Client: One leucine near the tail end of this target seems to have the whole binder gathered round it. The target is a transcriptional regulator from Sutterellaceae, possibly just one domain of it, and the binder is a nanobody. Here are both chains.
Target: MNETAKSFFRSLTAEEKDAVAAKCGINRRYLNNLIYGDKRHPGVKLAAKIERATSCRITREQLRPDVDWKLLSGIL
Starting nanobody: EVQLVESGGGQVETGGSLRLSCQASGSFFDILAVAWFRQRPGKEREFVATILMADGKTTYGSSVKGRFTISRDNAKSTVYLQMNSLKPEDTAVYYCYAILDHSVSWGQGTQVTVSS
What does that leucine ask of a binder?

Consultant: It is Leu71, counting straight along the chain, as I do for the nanobody too. It is greasy, and so are its neighbours Leu72, Ile75 and Val67. In the starting model the nanobody's Ala35, Phe37, Phe47, Thr50, Tyr97 and Ile99 all rest against Leu71. Beside this patch is a polar edge: target Gly43, Val44, Lys45 and Arg64, all met by the nanobody's Asp101. Poses and binding verdicts alike are computed predictions; nothing here has been measured.

Client: Take L32F/A35M/Y97K first. What do the old residues do?

Consultant: Leu32, in CDR1, lightly touches target Val44, Lys45, Leu72 and Ile75. Ala35 sits against Leu71. Tyr97, in CDR3, lies on Asp68 and Leu71, and its side chain hydrogen-bonds to the backbone of Asp68. The candidate is predicted to be damaging, so the start remains the running best. Lys97 does gain a salt bridge with Asp68 and a hydrogen bond to the backbone of Asp66, while Phe32 reaches Val44 and Leu76, and Met35 touches Asp68 and Leu71. But Ile99 loses Leu71 and Leu72, so the new charge pairing may cost greasy contact.

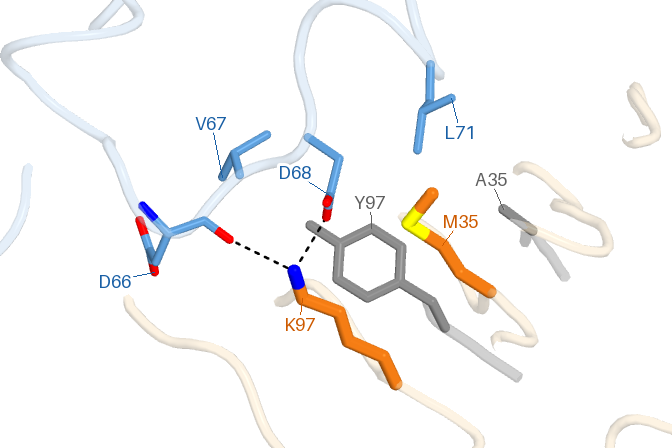
Close-up of Y97K and A35M, old side chains gray and new ones orange, with the target's Asp66, Val67, Asp68 and Leu71 in blue. The close-ups each come from a single predicted structure, whose polar contacts are dashed; the text goes by what most predictions agree on, which may be fewer bonds.

Client: And I99R/D101W/S103R, all in CDR3?

Consultant: Ile99 fills in against target Val67, Leu71 and Leu72, and Ser103 just brushes Arg64. Asp101 does the most: its side chain hydrogen-bonds to the backbone of Val44 and Lys45, its own backbone bonds to Val44 and Arg64, and it touches Gly43 and Lys45. By the model, this candidate is far less likely to bind, and the running best stands. No reliable pose emerges, so there are no new contacts to read. A charged arginine is probably a poor guest in Ile99's greasy surroundings.

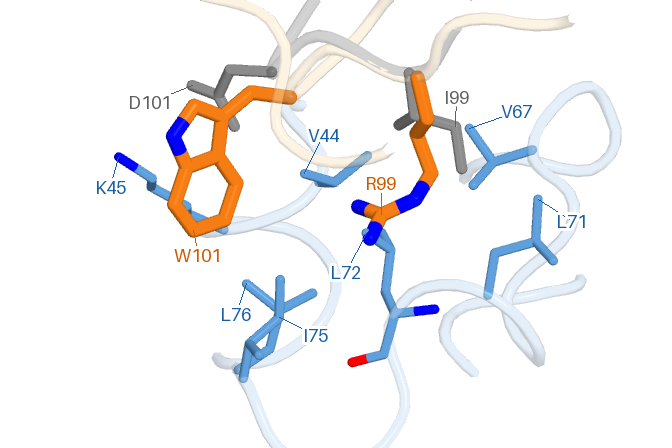
Close-up of I99R and D101W, laid onto the earlier design's pose, with the target's Val44, Lys45, Val67, Leu71, Leu72, Ile75 and Leu76.

Client: What about A33Y/D101S? Ala33 is in CDR1.

Consultant: Ala33 makes only slight contact with target Leu71 and Leu72; Asp101 holds the polar edge as before. The pair is predicted to be severely damaging and is not kept. The model is unsure where the binder sits. Serine is shorter than aspartate and uncharged, so it likely cannot replace what Asp101 offers near Lys45, though the tyrosine may share the blame.

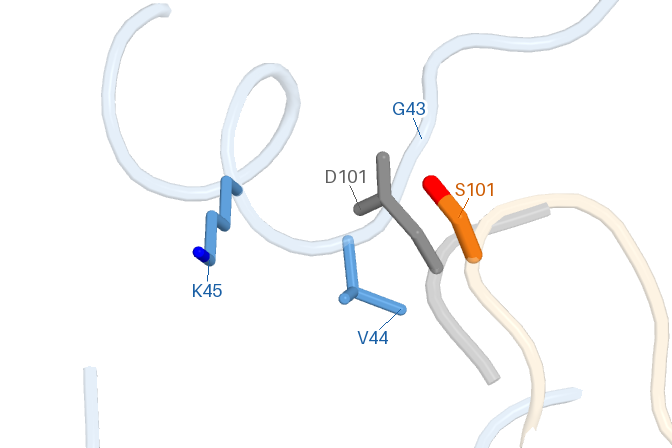
Close-up of D101S with the target's Gly43, Val44 and Lys45.

Client: Now L32F/Y97F. One adds an aromatic ring, the other only strips a hydroxyl.

Consultant: Leu32 has its light contacts with target Val44, Lys45, Leu72 and Ile75, and Tyr97 its hold on Asp68 and Leu71. The prediction is damaging, and the running best does not move. Phe32 now presses on Val44 and Lys45, and Phe97 keeps Leu71 but not Asp68. Meanwhile the binder's Asp101 loses its contact with Lys45, its opposite charge, which may be part of the cost.

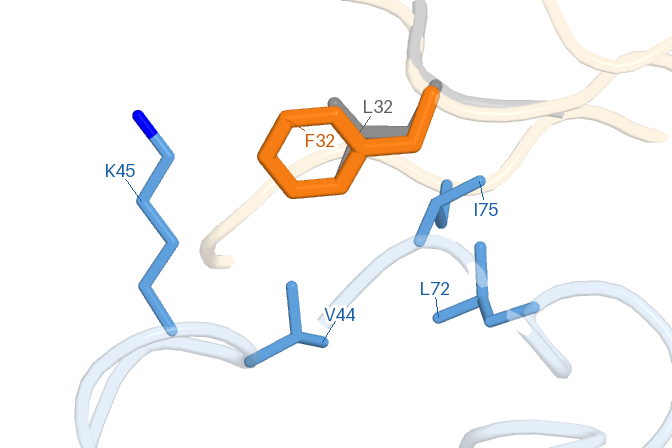
Close-up of L32F with the target's Val44, Lys45, Leu72 and Ile75.

Client: Suppose position 32 turns polar and 101 turns greasy: L32Q/D101L?

Consultant: That replaces Leu32's light greasy touches and Asp101's hydrogen bonds to the target's Val44 and Lys45. The candidate is much less likely to bind, by the model, and is dropped. Its pose is too uncertain to interpret. Leucine is about aspartate's size but cannot hydrogen-bond through its side chain, a plausible reason for at least part of the fall.

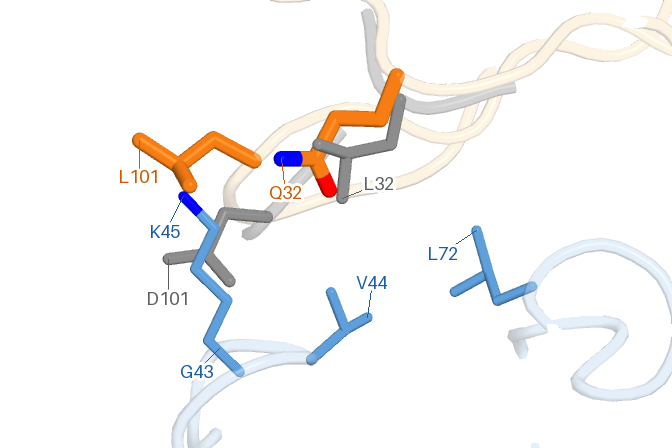
Close-up of D101L and L32Q, laid onto the earlier design's pose, with the target's Gly43, Val44, Lys45 and Leu72.

Client: Then a gentler swap at 101, in L52F/L100M/D101N?

Consultant: Leu52, in CDR2, sits on target Ile75, and Leu100 grazes Val44. Asparagine is nearly aspartate's shape, without the charge. Even so, the candidate is predicted to be damaging, though less drastically than the one before, and the running best holds. Phe52 still covers Ile75, Met100 still grazes Val44, and Asn101 keeps every hydrogen bond. What goes is the contact with Lys45, where the missing negative charge may matter.

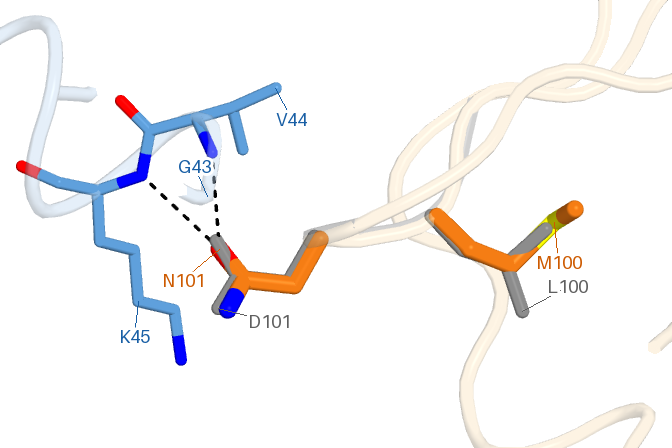
Close-up of D101N and L100M with the target's Gly43, Val44 and Lys45.

Client: L52F comes back in L52F/D101M/S103D. How does that do?

Consultant: The old residues are Leu52 on target Ile75, Asp101 on the polar edge and Ser103 lightly against Arg64. The result is a severe predicted loss, so nothing carries forward. The pose cannot be trusted. Asp103 puts a negative charge near Arg64, but that evidently does not make up for the rest; methionine at 101 has neither charge nor a good hydrogen-bonding group.

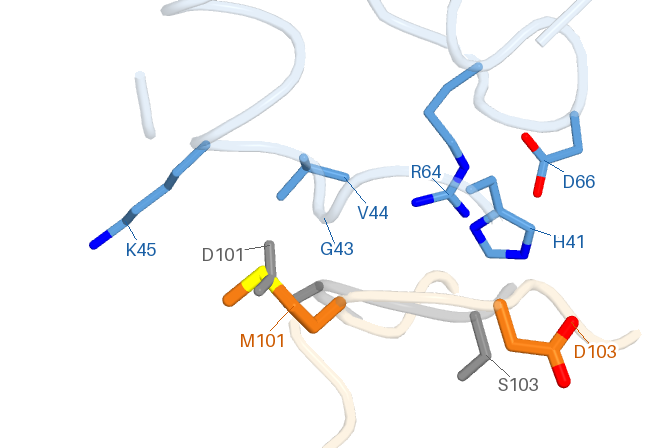
Close-up of D101M and S103D with the target's His41, Gly43, Val44, Lys45, Arg64 and Asp66.

Client: What if we leave 101 alone and try A35P/T50V?

Consultant: Both old residues, Ala35 in CDR1 and Thr50 in CDR2, rest on target Leu71. The model rates the pair as far less likely to bind, and the running best is unchanged. Oddly, Pro35 and Val50 still touch Leu71, but the binder's Tyr97 lets go of both Asp68 and Leu71. Proline stiffens the backbone, so it may disturb the loops around it; the contacts alone do not settle it.

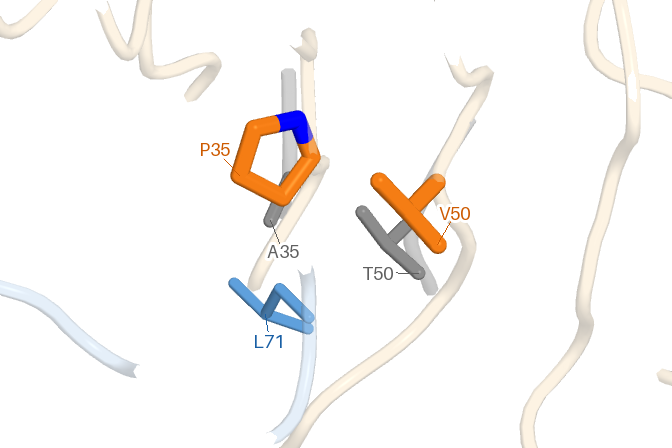
Close-up of A35P and T50V with the target's Leu71.

Client: And L52D/D101L, which moves the acid from one loop to another?

Consultant: Leu52 gives up its seat on target Ile75, and Asp101 its bonds to Val44 and Lys45. The predicted damage is severe, and the candidate is set aside. Again no dependable pose comes out. A charged aspartate is likely a poor partner for greasy Ile75, on top of whatever leucine costs at 101.

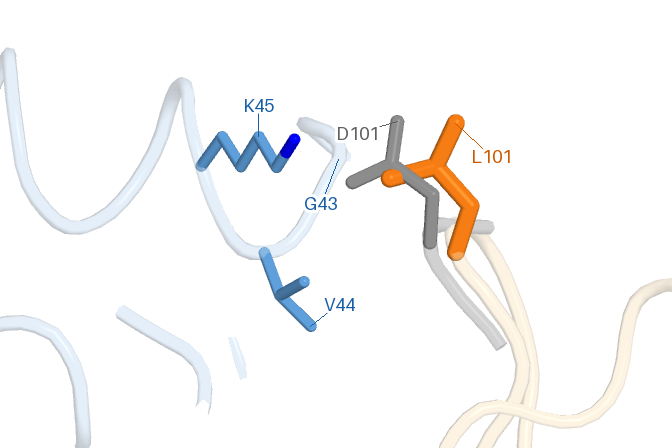
Close-up of D101L with the target's Gly43, Val44 and Lys45.

Client: Next, V34T/K57R. Do those residues touch the target at all?

Consultant: Neither Val34, in CDR1, nor Lys57, in CDR2, has a steady contact. The candidate is predicted to be advantageous and becomes the running best, so both changes carry forward. Thr34 still touches nothing on the target, while Arg57 now lightly meets Gly74 and Ile75. Arginine keeps lysine's positive charge on a larger head group, which may help it reach them, but the model does not separate the two changes.

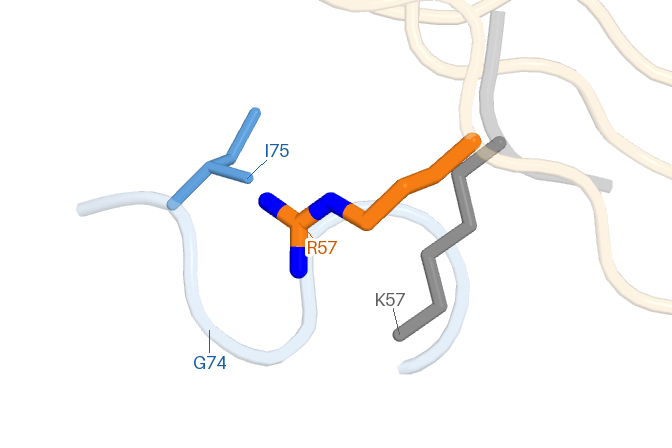
Close-up of K57R with the target's Gly74 and Ile75.

Client: On that background, L52I/Y97N/L100Q?

Consultant: Leu52 covers target Ile75, Tyr97 holds Asp68 and Leu71, and Leu100 skims Val44. This candidate is more likely to bind, by the model, and all three changes join the running best. Ile52 still covers Ile75 and Gln100 still skims Val44. Asn97 keeps only a faint touch on Leu71, while the binder's His102 gains a side-chain hydrogen bond to the backbone of Gly43. That bond may help, but Tyr97's contacts are lost, so the gain is only partly explained.

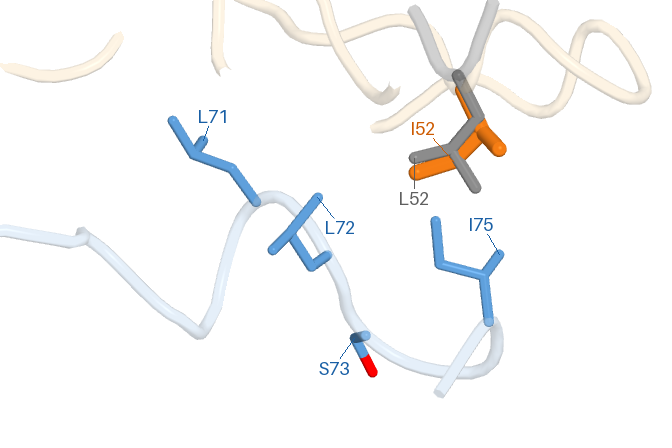
Close-up of L52I with the target's Leu71, Leu72, Ser73 and Ile75.

Client: Would more bulk help? I mean A33F/I52W/S103W.

Consultant: Ala33 brushes target Leu71 and Leu72, Ile52 sits on Ile75, and Ser103 brushes Arg64. Three large aromatic rings in their place are predicted to be severely damaging, and the running best stays put. The model finds no pose it can stand behind. Crowding is the simplest guess, since every new side chain is much larger than the old one.

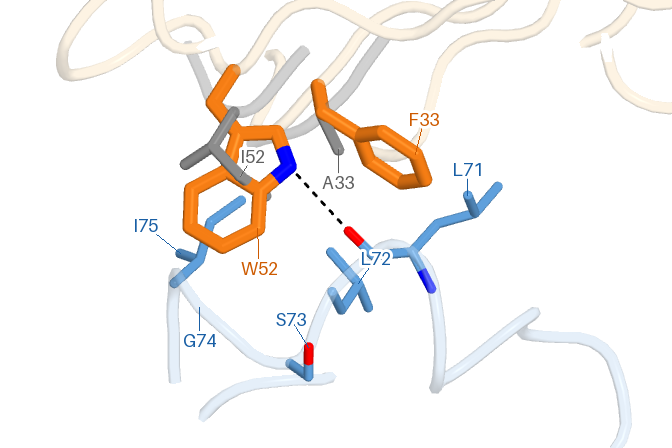
Close-up of I52W and A33F with the target's Leu71, Leu72, Ser73, Gly74 and Ile75.

Client: Something subtler, then: T50N/I99L?

Consultant: Thr50 lies on target Leu71, and Ile99 on Val67, Leu71 and Leu72. Small as the changes look, the candidate is far less likely to bind in the prediction, and it is not adopted. Asn50 even gains a side-chain hydrogen bond to the backbone of Leu71. But Leu99 no longer reaches Leu71, and His102 drops its bond to Gly43. Leucine branches differently from isoleucine, so it may fill the greasy patch less well.

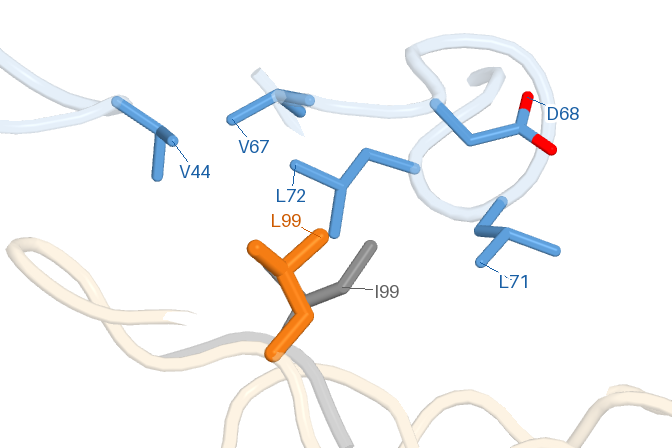
Close-up of I99L with the target's Val44, Val67, Asp68, Leu71 and Leu72.

Client: And L32F/I52S?

Consultant: Leu32 has its light touches on target Val44, Lys45, Leu72 and Ile75; Ile52 has Ile75. The predicted effect is strongly damaging, and the running best is kept. Phe32 gains firmer contact with Val44, Lys45 and Leu76, and Ser52 still meets Ile75, but Asp101 again loses Lys45. Serine is also small and polar, so it probably offers Ile75 less greasy surface.

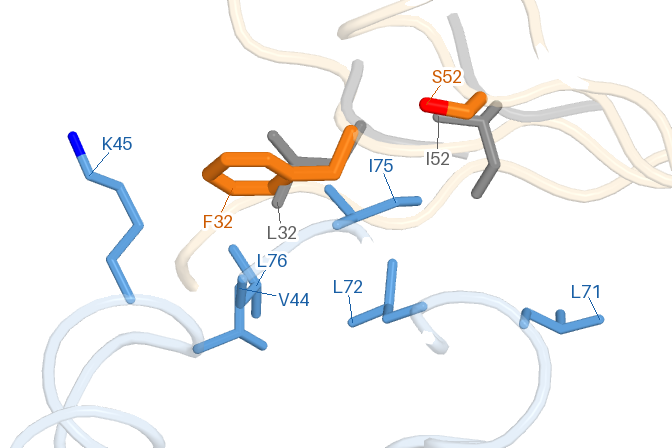
Close-up of L32F and I52S with the target's Val44, Lys45, Leu71, Leu72, Ile75 and Leu76.

Client: T50Y/D101I?

Consultant: Here Thr50 leaves target Leu71, and Asp101 leaves Gly43, Val44, Lys45 and Arg64. By the model, binding becomes much less likely, and neither change is retained. With no pose to rely on, chemistry is the only guide: isoleucine has no charge to set against Lys45, and tyrosine is much bulkier than threonine.

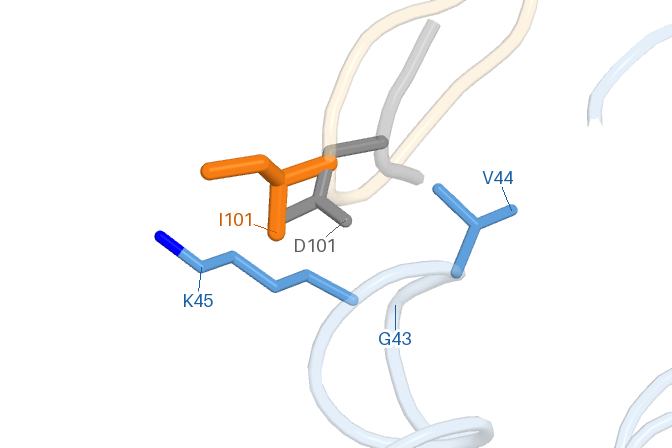
Close-up of D101I with the target's Gly43, Val44 and Lys45.

Client: Then L32Q/S103D, with Asp101 intact?

Consultant: Leu32 and Ser103 both make light contacts, the first with target Val44, Lys45, Leu72 and Ile75, the second with Arg64. The candidate is nonetheless predicted to be severely damaging, and the running best survives. Gln32 loses Ile75, Asp103 still only grazes Arg64, and His102 picks up His41 while Asp101 lets go of Lys45. Polar glutamine likely suits the greasy neighbours less well than leucine.

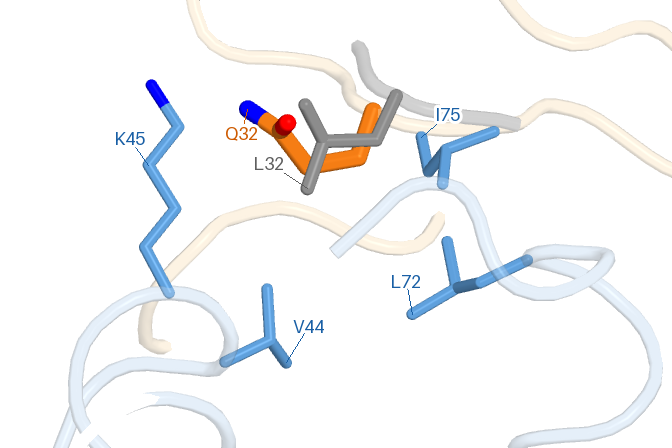
Close-up of L32Q with the target's Val44, Lys45, Leu72 and Ile75.

Client: And F28Y/N97H?

Consultant: Phe28, in CDR1, has no steady target contact, and Asn97 only a faint one with Leu71. The pair is predicted to be advantageous and becomes the running best. Yet Tyr28 still touches nothing steadily, His97 meets Leu71 just as faintly, and His102 loses its bond to Gly43. The contacts do not explain this gain.

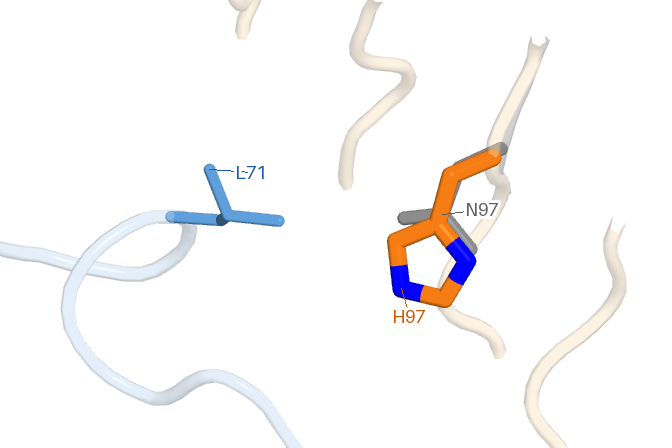
Close-up of N97H with the target's Leu71.

Client: So where does that leave the design?

Consultant: That candidate is the overall best, predicted to be far more likely to bind than the start, with a confident modelled interface. It carries F28Y/V34T/L52I/K57R/Y97H/L100Q, and Arg57's side chain now hydrogen-bonds to the backbone of Ser73.
Final nanobody: EVQLVESGGGQVETGGSLRLSCQASGSYFDILATAWFRQRPGKEREFVATIIMADGRTTYGSSVKGRFTISRDNAKSTVYLQMNSLKPEDTAVYYCHAIQDHSVSWGQGTQVTVSS

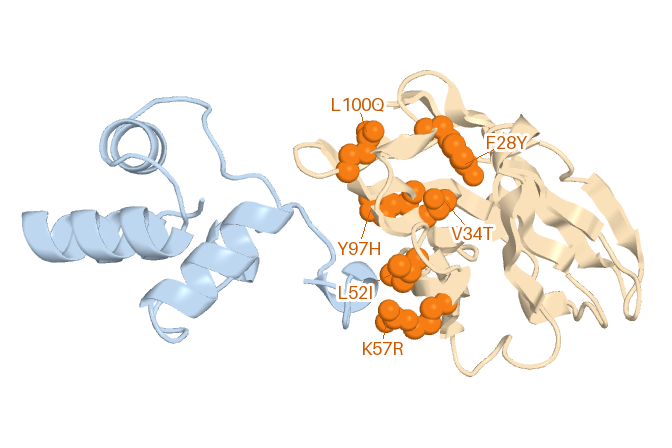
The whole final complex, target pale blue and binder pale orange, with the side chains that differ from the start as orange spheres.

Client: What, then, does this target want from a binder?

Consultant: Every candidate combined changes, so each lesson keeps some doubt. The firmest concerns binder position 101, where the predictions favor aspartate beside target Val44 and Lys45. All six replacements tried there appear in losing candidates, even asparagine, which keeps the hydrogen bonds but not the charge.

Around Leu71, they favor a close greasy fit: isoleucine at 99, with small residues, alanine at 35 and threonine at 50. Phe37 and Phe47 also rest there but were never varied. Leucine looks best at 32, since phenylalanine and glutamine both lose whenever they appear. Against Ile75, position 52 favors isoleucine; aspartate, serine and large aromatics there all come with losses. Arginine at 57 seems useful near Ser73.

Position 97 is more open: asparagine and histidine sit in improved candidates, lysine and phenylalanine in poorer ones, and contacts do not say why. The predictions advise against bulk at 33 and against replacing Ser103, and against trusting a new salt bridge or hydrogen bond that disturbs the greasy core or pulls Asp101 from Lys45.